# Side-chain preferences of a nanobody against a phage tail terminator

The target is a tail terminator protein from the Caudoviricetes, the tailed bacteriophages, or possibly one domain of it.

Target sequence: MPTFYTVDRLNLLSQGLVITTQHSGTCTSLLPEQMSVHGHRYLSIDLIAQWCPEDGNGRSAMIELVWELARQQIKPDTPSRLECMFGWRDLDTARTFRGAGEGTIYEVTCDDDSAFKADMNHLDVGGTIMDAATRASAYWMQFPSPRPRWEYLLKLPLTIGPAVD

Starting nanobody: QVQLQESGGGLVQAGGSLRLSCAASGQTRGIVMMGWFRQAPGKEREFVALIFLAFGVKYYADSVQGRFTISRDNAETTVYLQMNSLKPEDTAVYYCAADPDGDLLDEGWELYWGQGTQVTVSS

Predicted complex (target, then binder):
Amino acid sequence: MPTFYTVDRLNLLSQGLVITTQHSGTCTSLLPEQMSVHGHRYLSIDLIAQWCPEDGNGRSAMIELVWELARQQIKPDTPSRLECMFGWRDLDTARTFRGAGEGTIYEVTCDDDSAFKADMNHLDVGGTIMDAATRASAYWMQFPSPRPRWEYLLKLPLTIGPAVD
Amino acid sequence: QVQLQESGGGLVQAGGSLRLSCAASGQTRGIVMMGWFRQAPGKEREFVALIFLAFGVKYYADSVQGRFTISRDNAETTVYLQMNSLKPEDTAVYYCAADPDGDLLDEGWELYWGQGTQVTVSS
């Protein structure tokens, strides 16, 4: 069983915690009924009221919606980003994702069947509708960009391993 | 910018109750989640409870499940932590935290934190 590294940006994790999904409260079949903390966070963002082109705020919420709808069309059997937590295969990549932030990095382990590899470079709604749709398709088809930044969608539930950074 | 002000801490006997409050002020419109964390002397800060503001979905640490209840004031950006059946091990500084609509793809974001309020549970 491979080891992944996850960044605890919300400061919610500790060794031995079993992280799970929780009912989303949604009234639509277009969104998962069970969501991770990641999913609940983005479900709460007001797409219009918080959109700021200069800061990019709200852009990730649009990405999450568009990519989920694309997943349902292209790869409906793959885990939704809104149901998963995220990890990387090596510690240096996880550190790069964390950047200047304070989040603790934890080890987690799961089966290869419970992890979906995708290129984060495709997570961009910029450009035209065609550009965004093309990147969403490439993401779910696991098609690499020229210099891919691989992330792994990890199915829940998972037990959090030791803190390593 | 967002400022968080905790109140309601104090000294209470084991088995007692306290209610903490956290009022957010400033640019609060973008806040998507608020929660409570605590830090006992010599220990790492640990998660206690959080609430997602849009639909009221709540998460609790196992150690407080069934004893603590997080809630919000729908008219204001204020969250509460009702702490019942308090134990000496609940003694800590309790911090309010807010998620300012941070983009998880945007490296370097962080939670906003209050200054903390002391809760002491005597035997």
């Amino acid at each position: 069983m491979p080891t992944f590294y996850t960044v605890d940006r919300l400061n919610l994790l500790s060794q031995g915690l079993v992280i799970t999904t929780q009912h989303s409260g949604t009234c639509t079949s277009l969104l998962p009924e069970q969501m991770s903390v990641h999913g609940h966070r983005y479900l709460s963002i007001d797409l219009i009221a918080q959109w700021c082109p200069e800061d990019g705020n709200g852009r990730s919420a649009m990405i999450e919606l568009v990519w989920e709808l694309a997943r349902q069309q292209i790869k409906p059997d793959t885990p939704s980003r809104l149901e998963c937590m995220f990890g990387w295969r090596d510690l240096d990549t996880a550190r790069t994702f964390r950047g200047a932030g304070e989040g603790t990095i934890y080890e987690v382990t799961c089966d290869d069947d419970s992890a979906f590899k995708a290129d984060m470079n495709h997570l961009d709604v910029g450009g035209t509708i065609m550009d965004a749709a093309t990147r969403a398709s490439a993401y779910w088809m696991q098609f690499p960009s020229p210099r891919p930044r691989w992330e792994y969608l990890l199915k829940l539930p998972l037990t959090i391993g030791p803190a390593v950074d | 910018q967002v400022q968080l002000q905790e109140s309601g801490g104090g000294l209470v006997q084991a088995g007692g109750s306290l209610r903490l409050s956290c009022a957010a002020s400033g640019q609060t419109r973008g806040i998507v989640m608020m929660g409570w964390f605590r830090q006992a002397p010599g220990k790492e800060r640990e998660f206690v409870a959080l609430i997602f503001l849009a639909f009221g979905v709540k998460y609790y640490a196992d150690s407080v499940q069934g004893r603590f209840t997080i809630s919000r004031d729908n008219a204001e950006t204020t969250v509460y932590l009702q702490m019942n059946s308090l134990k000496p091990e609940d003694t800590a500084v309790y911090y309010c935290a807010a998620d300012p609509d941070g983009d998880l793809l945007d490296e370097g974001w962080e939670l906003y934190w209050g200054q903390g309020t002391q809760v002491t549970v005597s035997s």

The site centres on the target's helical residues Val37, His40 and Arg41, with loop residues Arg9 to Leu12 and Gln22 also taking part. Numbering is sequential along each chain and follows no antibody scheme. All structures and effects here are computed, and binding was never measured. Each variant carries swaps in the nanobody and is compared with the baseline, the best design so far.

## 1. Gly30Ser/Glu107Tyr

This pair is predicted to be beneficial and becomes the baseline. In CDR3, Glu107 skims target Thr96 to Gly99 and Arg149, whereas the tyrosine only brushes Arg9. Ser30, in CDR1, holds no lasting contact. Such faint contacts leave the gain unexplained.

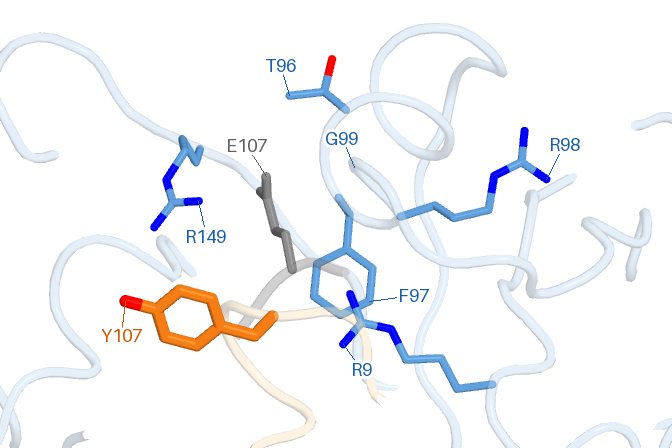
Glu107Tyr near target Arg9, Phe97 and Arg149, with the old side chain gray, the new orange and the target's residues blue. Each close-up shows one of several predicted models, with close polar atoms joined by dashes; the discussion ignores those that don't recur across predictions.

## 2. Arg29Val/Asp103Leu

The variant is a poorer predicted binder. Leucine cannot keep Asp103's hydrogen bond to target Ser60, and neighbouring CDR3 residues lose backbone bonds to target Arg9 and Arg41. A new framework bond to target Asn11 apparently fails to compensate, while Val29 merely grazes target Gln50.

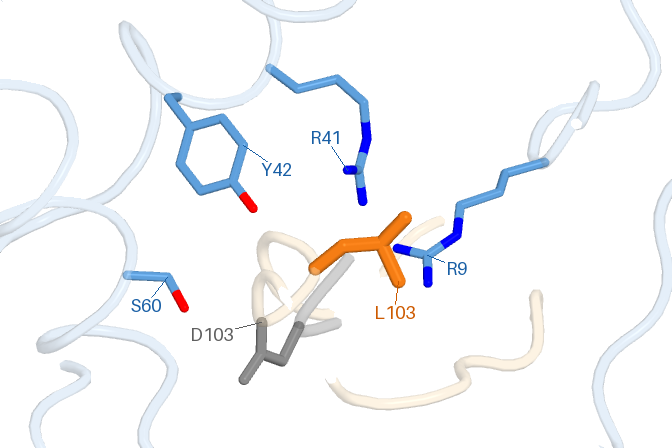
Asp103Leu with target Arg9, Arg41, Tyr42 and Ser60.

## 3. Phe55Ile/Asp101Asn/Trp109Phe

These swaps are expected to give a stronger binder and are carried forward. In CDR2, Ile55 keeps the packing on target Leu43 and adds His40. Phe109 covers target Arg9, Leu10 and Arg41 as tryptophan did, while Asn101 gives up packing on target Ile45. The binder's Val57 reaches target Ser24, and its Tyr59 bonds to the Val37 backbone. A closer CDR2 fit may be responsible, though no swap is isolated.

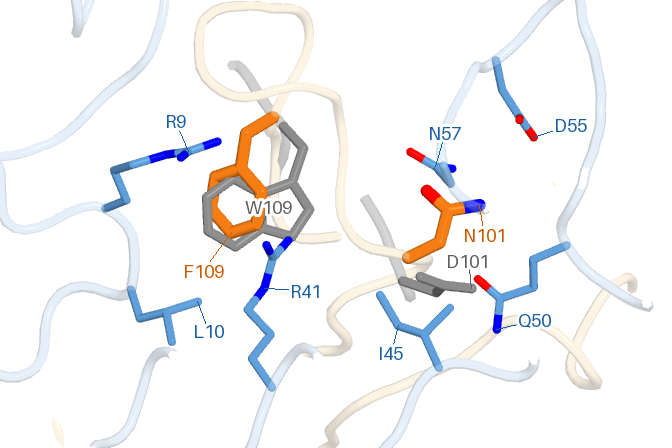
Trp109Phe and Asp101Asn with target Arg9, Leu10, Arg41 and Ile45.

## 4. Leu50Phe/Phe109Pro

A weaker binder is expected. Phe50 rests on target Leu12 as leucine did, but Pro109 retains only a glancing contact with target Arg9. Losing the aromatic face that covered Leu10 and two arginines is the likelier cost.

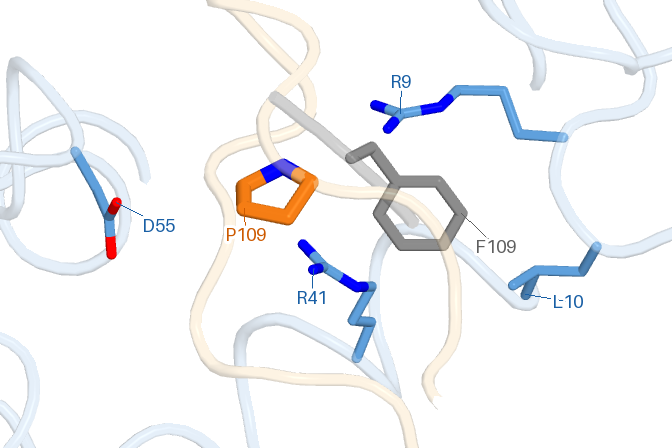
Phe109Pro with target Arg9, Leu10 and Arg41.

## 5. Val32Gln/Leu50Gln

The pair is predicted to be strongly deleterious, and the nanobody cannot be placed reliably. In the baseline, Val32 packs against target Arg41 and Ile45, and Leu50 against Leu12. Polar amides probably suit these greasy contacts poorly.

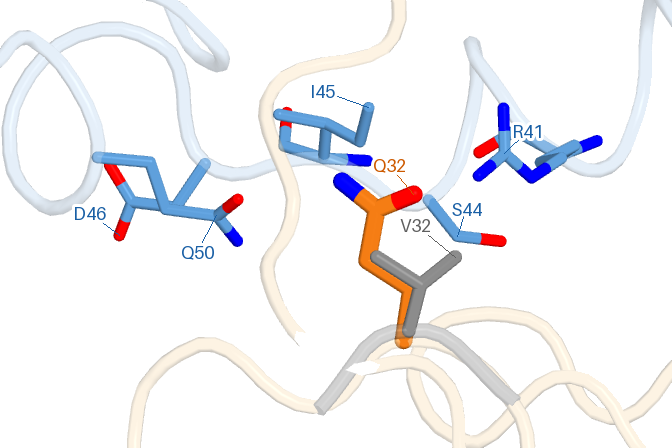
Val32Gln laid onto the earlier design's pose, near target Arg41, Ser44 and Ile45.

## 6. Phe52Trp/Asn101Val/Leu111Asn

This is a far poorer predicted binder, with no dependable pose. Phe52 normally sits against target Val37, His40 and Arg41, where an indole may be too large. Asn101 and Leu111 touch the target only lightly, but their swaps could also contribute.

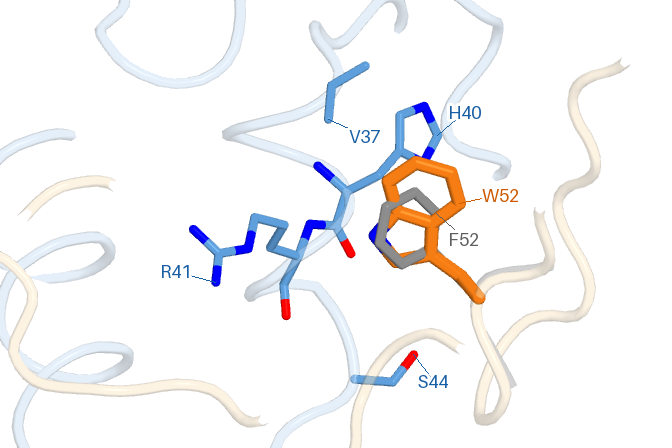
Phe52Trp with target Val37, His40, Arg41 and Ser44.

## 7. Met33Lys/Gly102Val

A much weaker binder is expected, and its placement is uncertain. Lysine puts a charge where Met33 brushed target Leu10. Gly102 lies beside target Arg41, Tyr42 and Ile45, where a side chain might crowd the interface or restrict the CDR3 backbone.

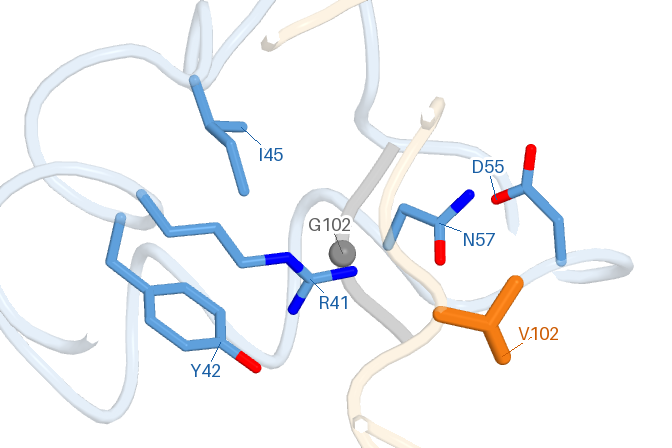
Gly102Val laid onto the earlier design's pose, near target Arg41, Tyr42 and Ile45.

## 8. Leu50Arg/Gly102Arg/Phe109Leu

Together these are predicted to be highly deleterious, leaving no trustworthy complex. One arginine replaces the nonpolar partner of target Leu12, another adds bulk and like charge near target Arg41, and Leu109 removes an aromatic contact. Any of the three could be responsible.

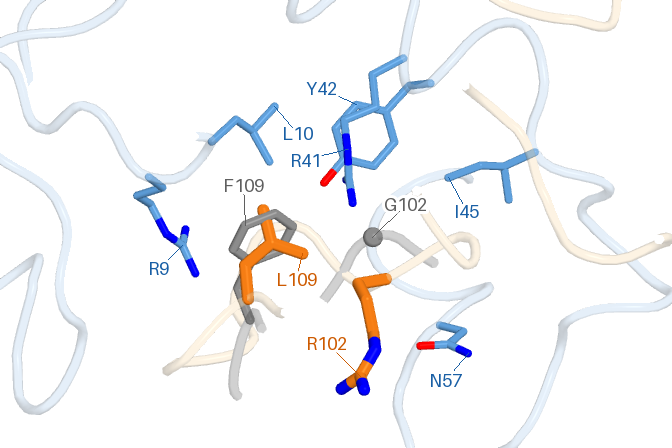
Phe109Leu and Gly102Arg with target Arg9, Leu10, Arg41 and Tyr42.

## 9. Ile55Arg/Asn101Pro

The result is a poorer predicted binder. Arg55 keeps target Leu43 but leaves His40, while Pro101 remains peripheral. The binder's Val57 loses target Ser24, and its Tyr59 loses a hydrogen bond to His40, suggesting that the long, charged side chain unsettles CDR2.

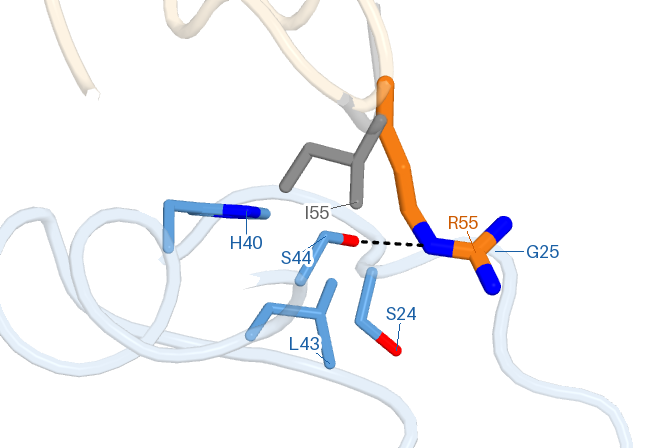
Ile55Arg with target Ser24, His40, Leu43 and Ser44.

## 10. Ser30Gly/Leu111Ala

This variant is expected to be a weaker binder. Glycine grazes target Gln50 much as serine does, but alanine loses Leu111's light contact with target Leu10 and Asn11. Phe109 also slips off target Arg9, and Val57 off Ser24, so Leu111 may help support the interface.

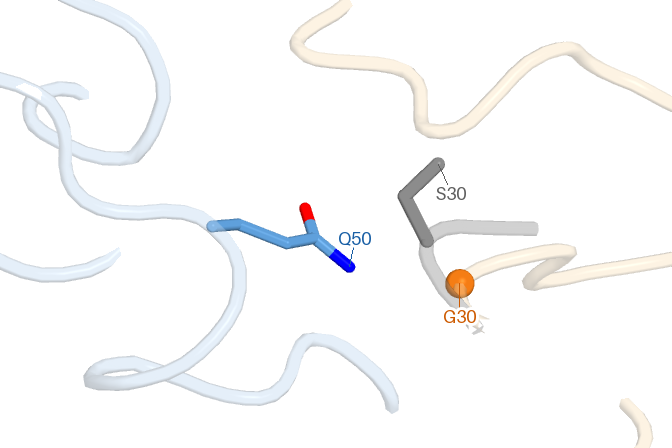
Ser30Gly beside target Gln50.

## 11. Ser30Arg/Tyr59Ala/Gly102Leu

The combination is predicted to be severely deleterious. Alanine strips away Tyr59's packing on target Gln22, Val37 and His40, along with its hydrogen bonds to the latter two. New CDR1 contacts with target Gln50, including packing by Arg30, seem poor compensation. Leu102 makes only faint contacts and may add strain.

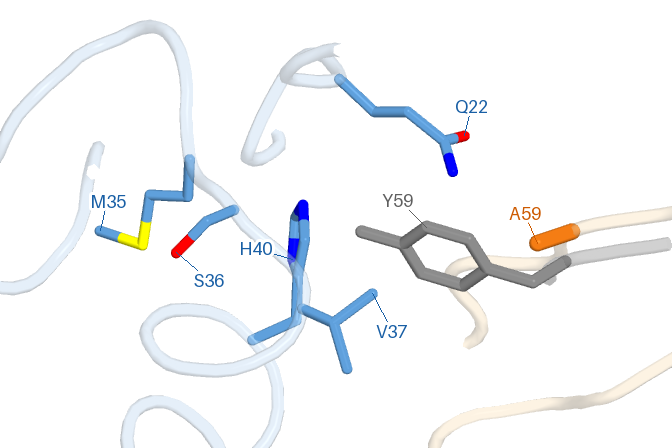
Tyr59Ala with target Gln22, Val37 and His40.

## 12. Ala54Leu/Leu104Arg

This pair yields a better predicted binder and is adopted as the baseline. Leu54 extends alanine's packing on target Ser44 to Asp46 and adds a backbone hydrogen bond to Ser44, which the binder's Phe52 and Ile55 now also meet. Arg104 keeps the backbone bond to target Ser60 but loses leucine's packing there. The contacts point to CDR2 as the source of the gain, without proving it.

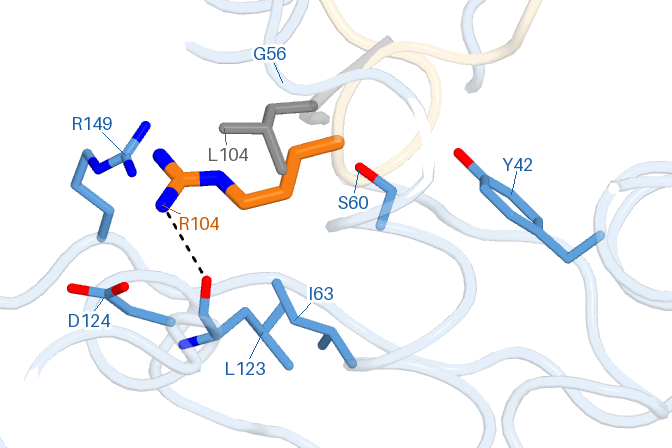
Leu104Arg with target Ser60, Leu123 and Asp124.

## 13. Tyr59His/Asp99Gly/Tyr107Phe

These swaps are predicted to be deleterious. His59 hydrogen-bonds to target Gln22 and His40 but no longer packs on Val37. Removing Asp99 breaks its salt bridge to target Arg41. Tyr107, which by now rests on target Phe97 and Met120, gives way to a phenylalanine with a backbone bond to Arg9. The binder's Asp103 forms new salt bridges to Arg9 and Arg41, apparently without offsetting the losses.

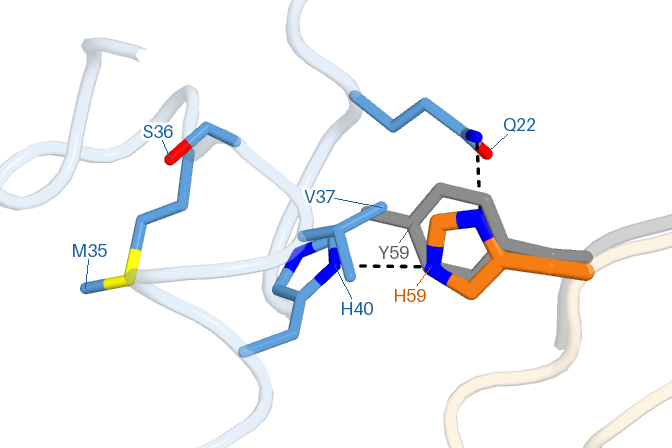
Tyr59His with target Gln22, Val37 and His40.

## 14. Tyr59Arg/Asp99Lys/Tyr107Arg

The variant is expected to be a far weaker binder and finds no convincing pose. Both tyrosine rings are gone, and lysine replaces the acidic partner of target Arg41. Three added positive charges plausibly conflict with a site containing Arg9 and Arg41.

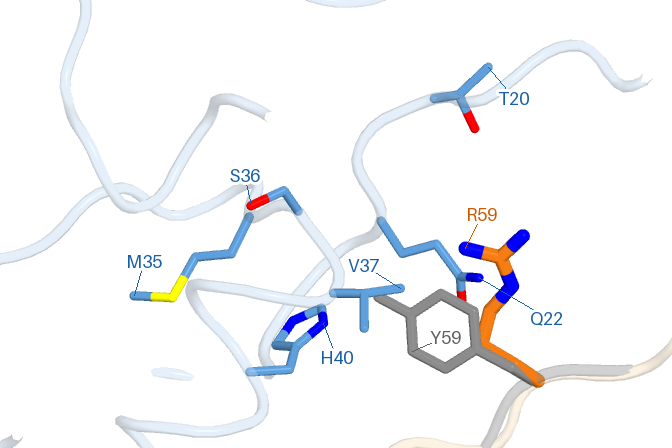
Tyr59Arg laid onto the earlier design's pose, near target Gln22, Val37 and His40.

## 15. Gly108Gln/Glu110Asp

The pair is predicted to be neutral, so the baseline stands. The shorter Asp110 avoids Glu110's close approach to the like-charged target Glu102, and Gln108 packs on target Gly99. Arg104 gains a backbone bond to target Arg9, but Tyr107 leaves target Phe97, so gains and losses may cancel.

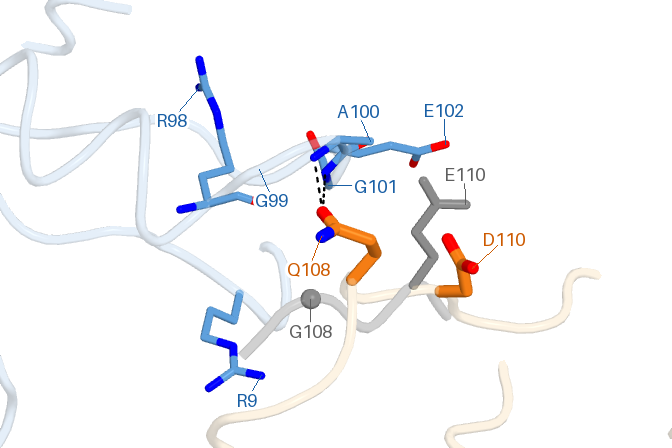
Gly108Gln and Glu110Asp with target Arg9, Gly99 and Glu102.

## 16. Tyr59Val/Asp103Asn/Tyr107Met

This is a much poorer predicted binder. Val59 scarcely reaches target Gln22, forfeiting Val37 and the bond to His40. Met107 trades packing on target Phe97 and Met120 for a backbone bond to Arg9. Asn103 touches the target as lightly as aspartate did, and Arg104 loses its bond to target Ser60. Loss of the two rings is the likeliest cause.

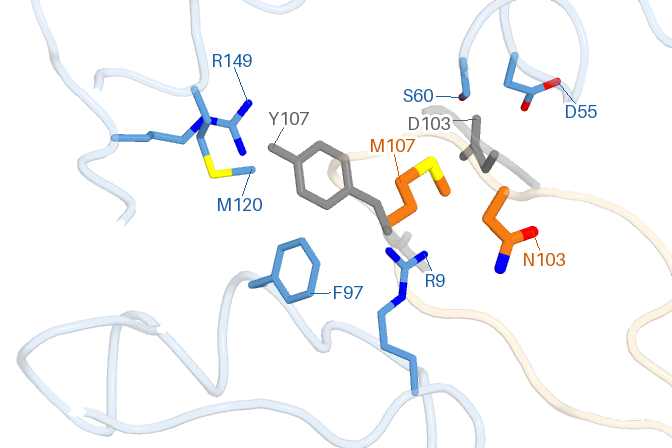
Asp103Asn and Tyr107Met with target Arg9, Ser60, Phe97 and Met120.

## What the target favors

The best design is variant 12, which accumulates Gly30Ser/Ala54Leu/Phe55Ile/Asp101Asn/Leu104Arg/Glu107Tyr/Trp109Phe. It is a far better predicted binder than the starting nanobody, with a moderately confident interface.

Final nanobody: QVQLQESGGGLVQAGGSLRLSCAASGQTRSIVMMGWFRQAPGKEREFVALIFLLIGVKYYADSVQGRFTISRDNAETTVYLQMNSLKPEDTAVYYCAADPNGDRLDYGFELYWGQGTQVTVSS

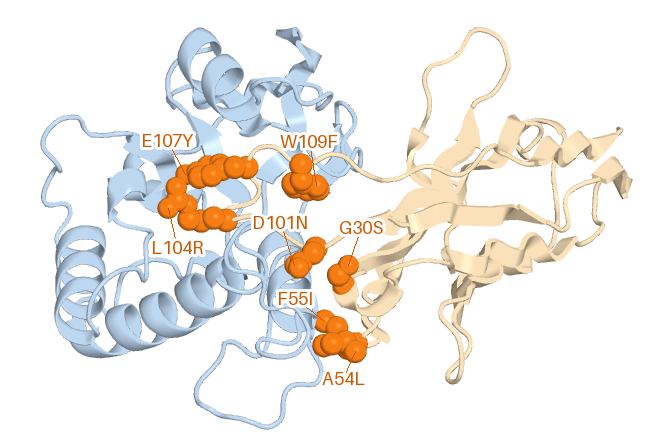
The final complex, with the target pale blue, the binder pale orange and side chains that differ from the start as orange spheres.

Because swaps always came in groups, single-position preferences are inferences. The predictions favor a largely hydrophobic CDR2 against the target's Val37 to Ser44 stretch: Phe52, Leu54, Ile55 and Val57, with Tyr59 supplying both a ring and a hydrogen bond. They also favor nonpolar residues at binder positions 32 and 50, facing target Ile45 and Leu12. In CDR3, they favor Asp99 opposite target Arg41, Tyr107 on Phe97 and Met120, an aromatic residue at 109 over Arg9, Leu10 and Arg41, and retention of Leu111.

The changes to avoid, on these predictions, are replacing Tyr59, giving Gly102 a side chain, placing polar or charged groups on the hydrophobic contacts, and bringing positive charge close to target Arg41.